# An antibody Fv against a haloarchaeal glyoxalase/bleomycin resistance protein

The surface covered by this Fv, on a glyoxalase/bleomycin resistance protein from Halobacteriales, is rich in carboxylates and spans two helical stretches and neighbouring loops.

Target: MNLLDGVYETHVDVADLERAMVFYGDTLGLELGRHEQERKIAFYFTGTPRSMLGVWEKADPKQSHFAFRVAEENVDDMLPFLEDRGIEPRAAFGVEPDEPIVHPWMPSATVYFSDPDGNSLELLADLSDDPDPDGQPMPLSEWRERRE

Starting Fv: VH: EVQLQESGPSLVKPSQTLSLTCSVTGDSVSDGRWSWIRKFPGNKLEYMGYIYNEGRTIYHPSLKSRISITRDTSKNQYYLQLNSVTTEDTATYYCARGILKYWGQGTSVTVSS VL: DIVLTQSPATLSVTPGDSVSLSCRASQSIKSLLHWYQQKSHESPRLLIKYARVLESGIPSRFSGSGSGTDFTLSINSVETEDFGMYFCQQSYSAPRTFGGGTKLEIK

Co-folded model of the target and the binder:
Amino acid sequence: MNLLDGVYETHVDVADLERAMVFYGDTLGLELGRHEQERKIAFYFTGTPRSMLGVWEKADPKQSHFAFRVAEENVDDMLPFLEDRGIEPRAAFGVEPDEPIVHPWMPSATVYFSDPDGNSLELLADLSDDPDPDGQPMPLSEWRERRE
Amino acid sequence: EVQLQESGPSLVKPSQTLSLTCSVTGDSVSDGRWSWIRKFPGNKLEYMGYIYNEGRTIYHPSLKSRISITRDTSKNQYYLQLNSVTTEDTATYYCARGILKYWGQGTSVTVSS
Amino acid sequence: DIVLTQSPATLSVTPGDSVSLSCRASQSIKSLLHWYQQKSHESPRLLIKYARVLESGIPSRFSGSGSGTDFTLSINSVETEDFGMYFCQQSYSAPRTFGGGTKLEIK
């Protein structure tokens, strides 16, 4: 029996909750689950099966990292999604942010970006291809060319 | 902000090697994707290849046996070398960065006896 | 290689006309198509990325649409500065490839 079925909740620190609520709610389009104004916390639902992000205002916020899951059939929409919303993708692993980065060992394709407080975020799609445990990160167009 | 400039010969004889330099300012050639594109007479564009990561290269399959793209981070330059040229390699050669947002001015190369 | 076919090869218009330029891919490239303009004696200039996203600094009279295999660049009310060559380019699979171009010229 596999007791653990996934990560349901994590949280991030932000310096300004109202600004962060614009980002996670309006800009990214996450559904607000609960706004606890006195505690300066907003909880957002993050997908299906249901999961949750807690956005906590702190005086001295610590930066975190996490990834949003994207369905594989939507992998080519990840960069347009960010660009349409004025969110600048970040380069990572020496790969230009004009394509998703493939991590061959998973495999997954991902795009890195930041929230207004510098939390490191990803849009990440698992790929149904066979993994390459020794492969180095590469642009998605190279991954596809190798699989032709 | 990022500026690229091609340099090299404007005339090369058949069977020789074409060597071009792209000089970069405003960014480091050690980061990102640095490409060579050429435009043939008749306005056809060809994406020749690029260099990225720690020197990994991707070449157009039709050029793979005779193309080399390299860089020198100390000079902030990257290079095109195309071996065994023919008159079919006559083109304007461009260096470019990223999803081709930043382009050099282009350099015209004629391959002729 | 993914072949991009642009049509028409030449489009003659009067300033103020609205026009549409076509790019057709030999296979689905989803939305991974980009549009460039090249005027005489200039380097190419990125106009549209990911089929629809207007590049910063490009006038709003330019727009892009389409997905899969059929893509359109539209210019609403052509201005004299818009005459020149237009190219599409795909980044779906290596090698990256360009279309053959459409020349937009004054009638």

Binder residues are marked VH or VL, and unmarked residues belong to the target. Numbering is sequential along each chain. The helices present D76 to D84 and S141 to R146, while a loop displays E96, D98 and E99.

All structures and binding effects are model predictions, and experiments might disagree. The reference is the best design so far, initially the starting Fv.

## 1. VH R33->D and VH Y52->F

Introduced into the reference, these mutations produce a large predicted loss in binding. VH R33 in CDR-H1 forms salt bridges with D98 and E99, which aspartate would probably repel. Phenylalanine lacks the hydroxyl through which VH Y52 hydrogen-bonds to E142. No reliable complex emerges, and either change could be responsible.

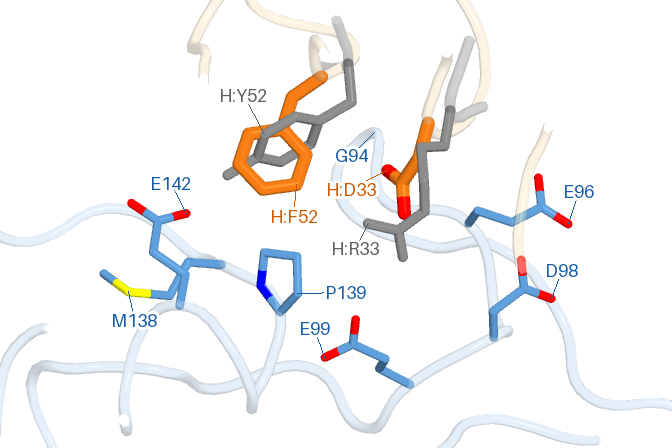
VH R33->D and VH Y52->F near target D98, E99 and E142, with old side chains gray, new ones orange and target residues blue. In every panel, a dashed line is a polar contact in that particular model; a bond that most other predictions lack is treated as absent in the text.

## 2. VH Y52->I and VH G98->R

Modelling finds that this pair hurts binding severely. Isoleucine removes both the ring lying against P139 and the hydrogen-bond donor to E142. VH G98 in CDR-H3 only grazes E96 and D98, so arginine suits the local charge but may lack room. The variant's placement is uncertain.

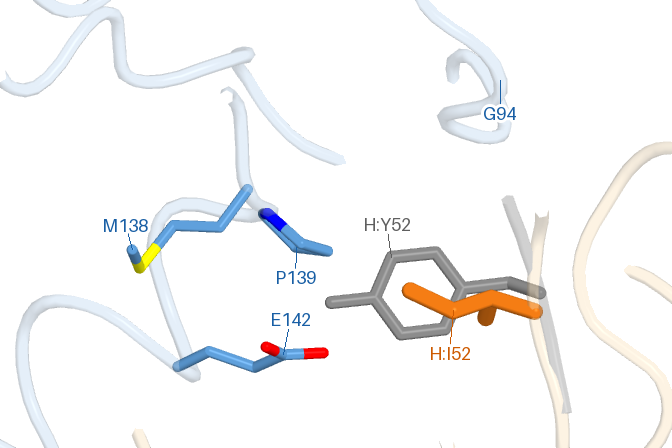
VH Y52->I near target P139 and E142.

## 3. VL L32->F and VL Y50->F

The predicted result of these two phenylalanines is poorer binding. VL L32 rests against D76, where a ring may fit badly. VL Y50 covers L79, P80 and E83 and hydrogen-bonds to the D98 backbone, a bond that presumably needs its hydroxyl. Without a dependable structure, both explanations are tentative.

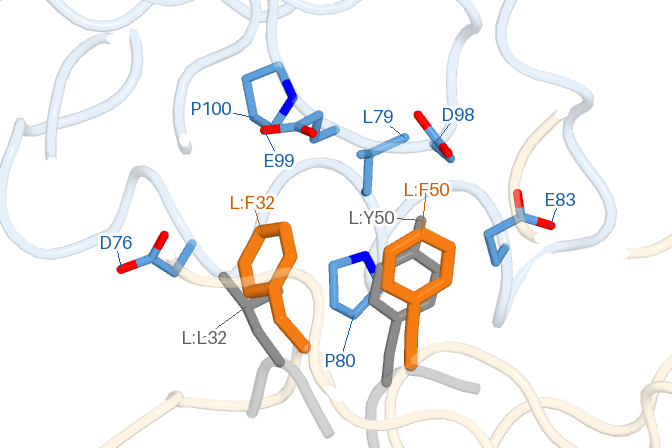
VL L32->F and VL Y50->F near target D76, L79, P80, E83 and D98.

## 4. VH Y52->I and VL Y50->P

This variant is predicted to lose much of its affinity. It gives up the tyrosine beside P139 and the one covering L79 and P80, and proline may also distort CDR-L2. No convincing binding mode remains.

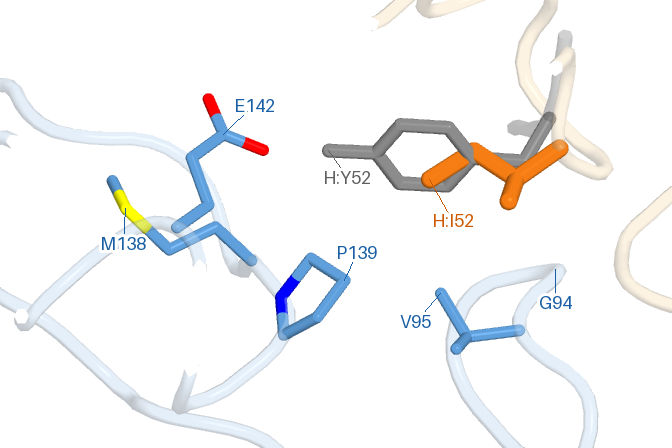
VH Y52->I near target V95, P139 and E142.

## 5. VH I58->V and VL A94->G

The binder bearing these mutations far outperforms the reference in the predictions. Valine preserves the packing of VH I58 against E142. Glycine in CDR-L3 drops alanine's contact with E145 but keeps the backbone hydrogen bond to S141.

Elsewhere, VH Y52 reaches V95 and VH R56 reaches Q136, while VL R96 loses its salt bridge to D98. Smaller residues may let the Fv settle better, though neither can be credited alone. Both enter the new reference.

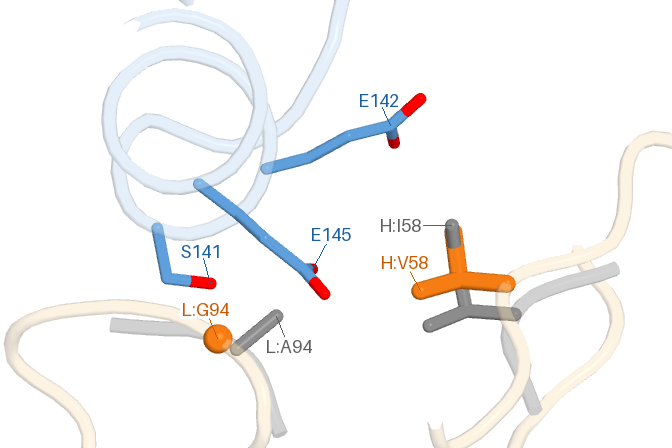
VH I58->V and VL A94->G beside target S141, E142 and E145.

## 6. VH Y50->G and VH G98->F

In the new reference, this pair produces a large computed loss in binding. VH Y50 now only brushes P139 and E142, and glycine makes no lasting contact. VH F98 packs against E96, and salt bridges form from VH R56 to E142 and VL R96 to D98. However, VH R33 loses D98, VH Y52 loses V95 and VH N53 loses G94. A cavity at one site or added bulk at the other may shift the loops.

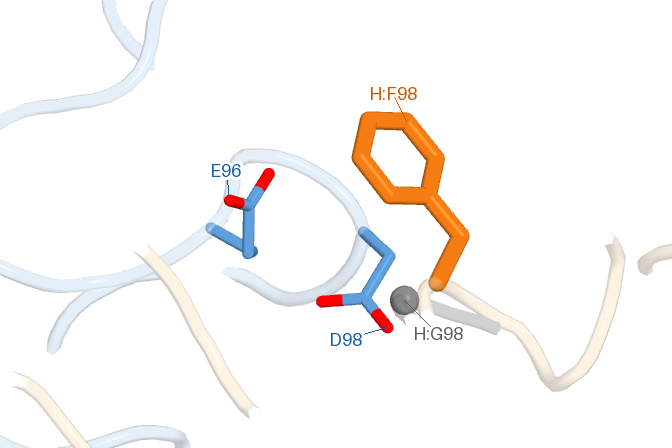
VH G98->F beside target E96 and D98.

## 7. VL L32->D and VL G94->M

When evaluated, these mutations hurt predicted binding badly. Aspartate replaces the leucine against D76, probably bringing like charges together. Methionine adds bulk where the VL G94 backbone meets S141. The model cannot place this variant reliably.

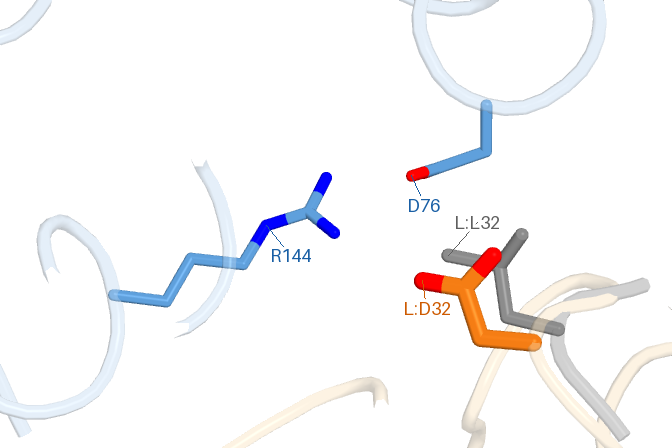
VL L32->D near target D76 and R144, with the variant laid onto the earlier design's pose.

## 8. VH R33->M and VL G94->N

The forecast for this pair is much poorer binding. Methionine approaches arginine's length but cannot form its salt bridges with D98 and E99. As in variant 1, losing that charge is a plausible cause, although asparagine beside S141 may contribute. No trustworthy complex is available to separate them.

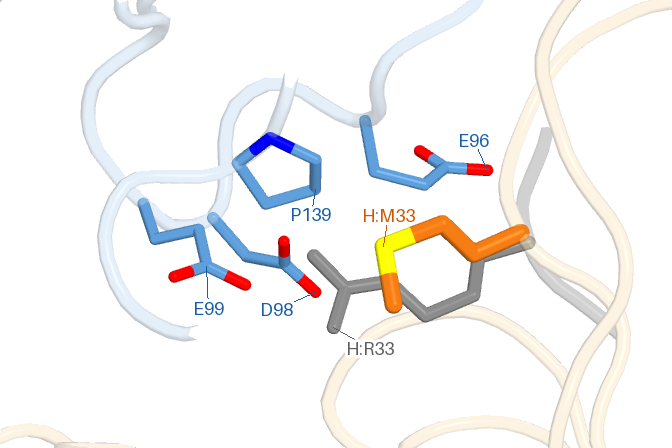
VH R33->M near target E96, D98 and E99.

## 9. VL S91->R and VL G94->E

This variant loses affinity sharply in the model. VL S91 lies at the edge of contact with E99 and S141, where arginine may be too large despite its favorable charge. Glutamate adds acid to an already acidic neighbourhood. The resulting arrangement is unresolved.

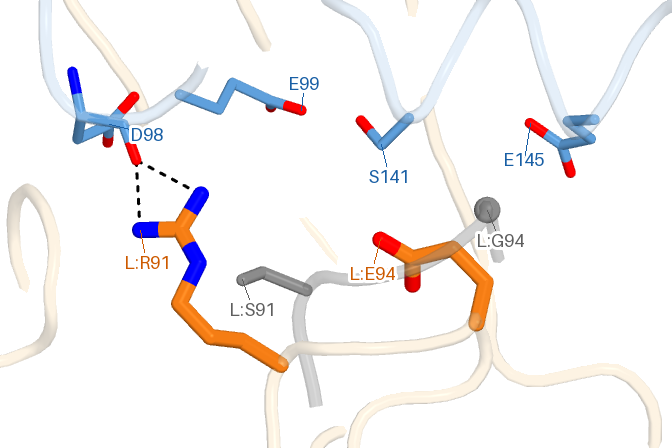
VL S91->R and VL G94->E near target E99, S141 and E145.

## 10. VH Y50->L and VL Y92->Q

The binder bearing these mutations is expected to fall far below the reference. VL Y92 packs against D76 and R144, and glutamine offers no comparable flat surface. VH Y50 makes little contact but might support its neighbours, which would also fit variant 6. The docking is too uncertain to confirm either idea.

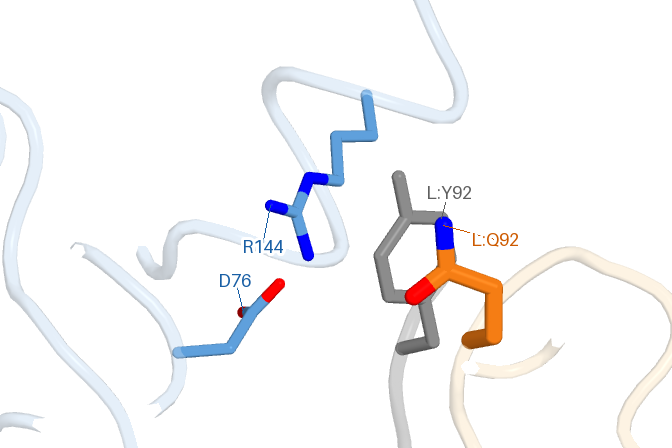
VL Y92->Q beside target D76 and R144.

## 11. VH G98->R and VL G94->S

Introduced together, these mutations produce a large predicted loss in binding, with no credible complex. Serine is a modest addition beside S141, whereas arginine greatly enlarges a position close to E96 and D98. Variants 2 and 6 also enlarge VH G98, suggesting limited room, though each carries a second change.

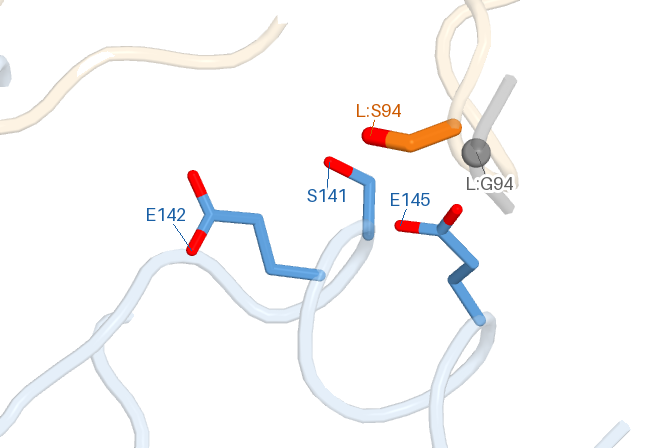
VL G94->S near target S141, E142 and E145.

## 12. VH N53->Q and VH R56->H

These CDR-H2 mutations hurt binding in the calculation. Glutamine trades a backbone hydrogen bond with G94 for a bond to the F93 backbone. VH R56 contacts Q136 and the P137 backbone, but the shorter, largely neutral histidine finds no stable partner. That uncompensated loss seems the likelier cause.

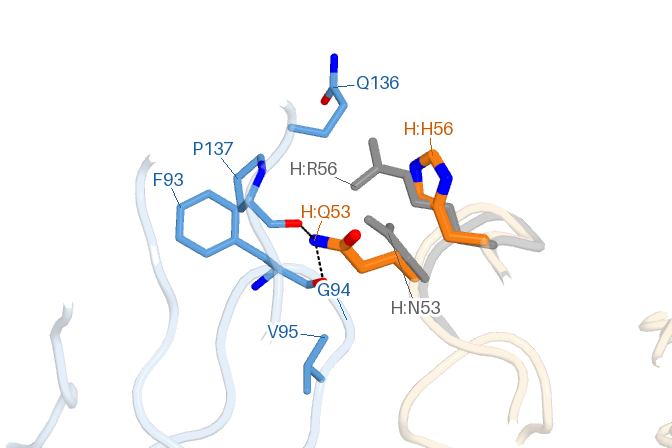
VH N53->Q and VH R56->H near target F93, G94, Q136 and P137.

## 13. VL G94->E and VL R96->K

The predicted outcome here is poorer binding. Lysine keeps the salt bridge to E99 and adds a hydrogen bond to S141. Glutamate retains the backbone bond to S141 and gains contacts with S141 and E145, so a larger residue can fit. However, its charge sits near E99, and repulsion may outweigh those gains. VL Y92 also loses D76, and VH R33 loses its backbone bond to E96.

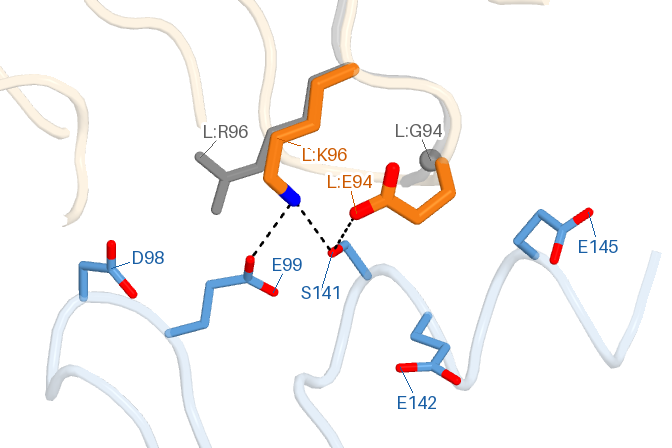
VL G94->E and VL R96->K near target E99, S141 and E145.

## 14. VL V53->T and VL P95->L

This variant gains predicted affinity. Threonine packs against E83 as valine does, and its hydroxyl may suit that polar surface better. Leucine, like proline, scarcely reaches E145, but could relax CDR-L3.

VH R56 gains packing and a salt bridge with E142, and VL S31 meets P80, while VH contacts with G94, V95 and E96 are lost. The local contacts do not explain the improvement. Both mutations are kept.

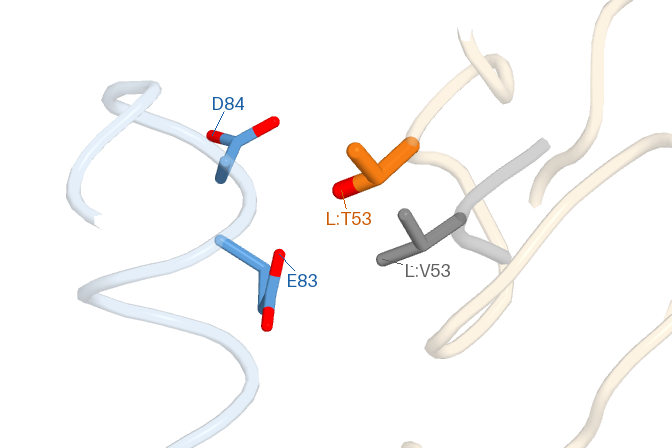
VL V53->T beside target E83 and D84.

## What the target asks of a binder

The best design combines VH I58->V with VL V53->T, A94->G and P95->L. Its interface is modelled with confidence, and its predicted binding far exceeds that of the starting Fv.

Final Fv: VH: EVQLQESGPSLVKPSQTLSLTCSVTGDSVSDGRWSWIRKFPGNKLEYMGYIYNEGRTVYHPSLKSRISITRDTSKNQYYLQLNSVTTEDTATYYCARGILKYWGQGTSVTVSS VL: DIVLTQSPATLSVTPGDSVSLSCRASQSIKSLLHWYQQKSHESPRLLIKYARTLESGIPSRFSGSGSGTDFTLSINSVETEDFGMYFCQQSYSGLRTFGGGTKLEIK

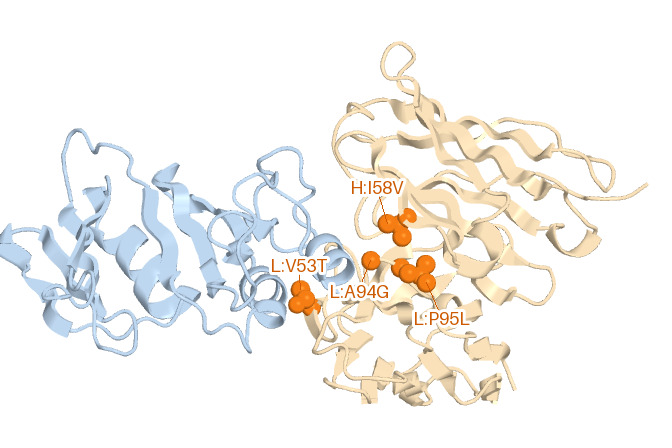
The final complex, with the target pale blue, the binder pale orange and side chains that differ from the start as orange spheres.

Because every variant pairs two mutations, preferences at single positions are inferences. The predictions favor basic side chains facing the carboxylates: VH R33 and VL R96 at D98 and E99, VH R97 at E96, VH R56 at E142, VL K49 at E83 and VL R52 at D84.

They also favor tyrosine at VH 52 against P139 and E142, at VL 50 against L79, P80 and E83, and at VL 92 against D76, with leucine at VL 32. Small residues appear to suit VH 58 and VL 94. The changes to avoid are new acids facing this acidic surface, removal of the tyrosines (including VH Y50), and bulk at VH 98 or VL 91, even when its charge looks complementary.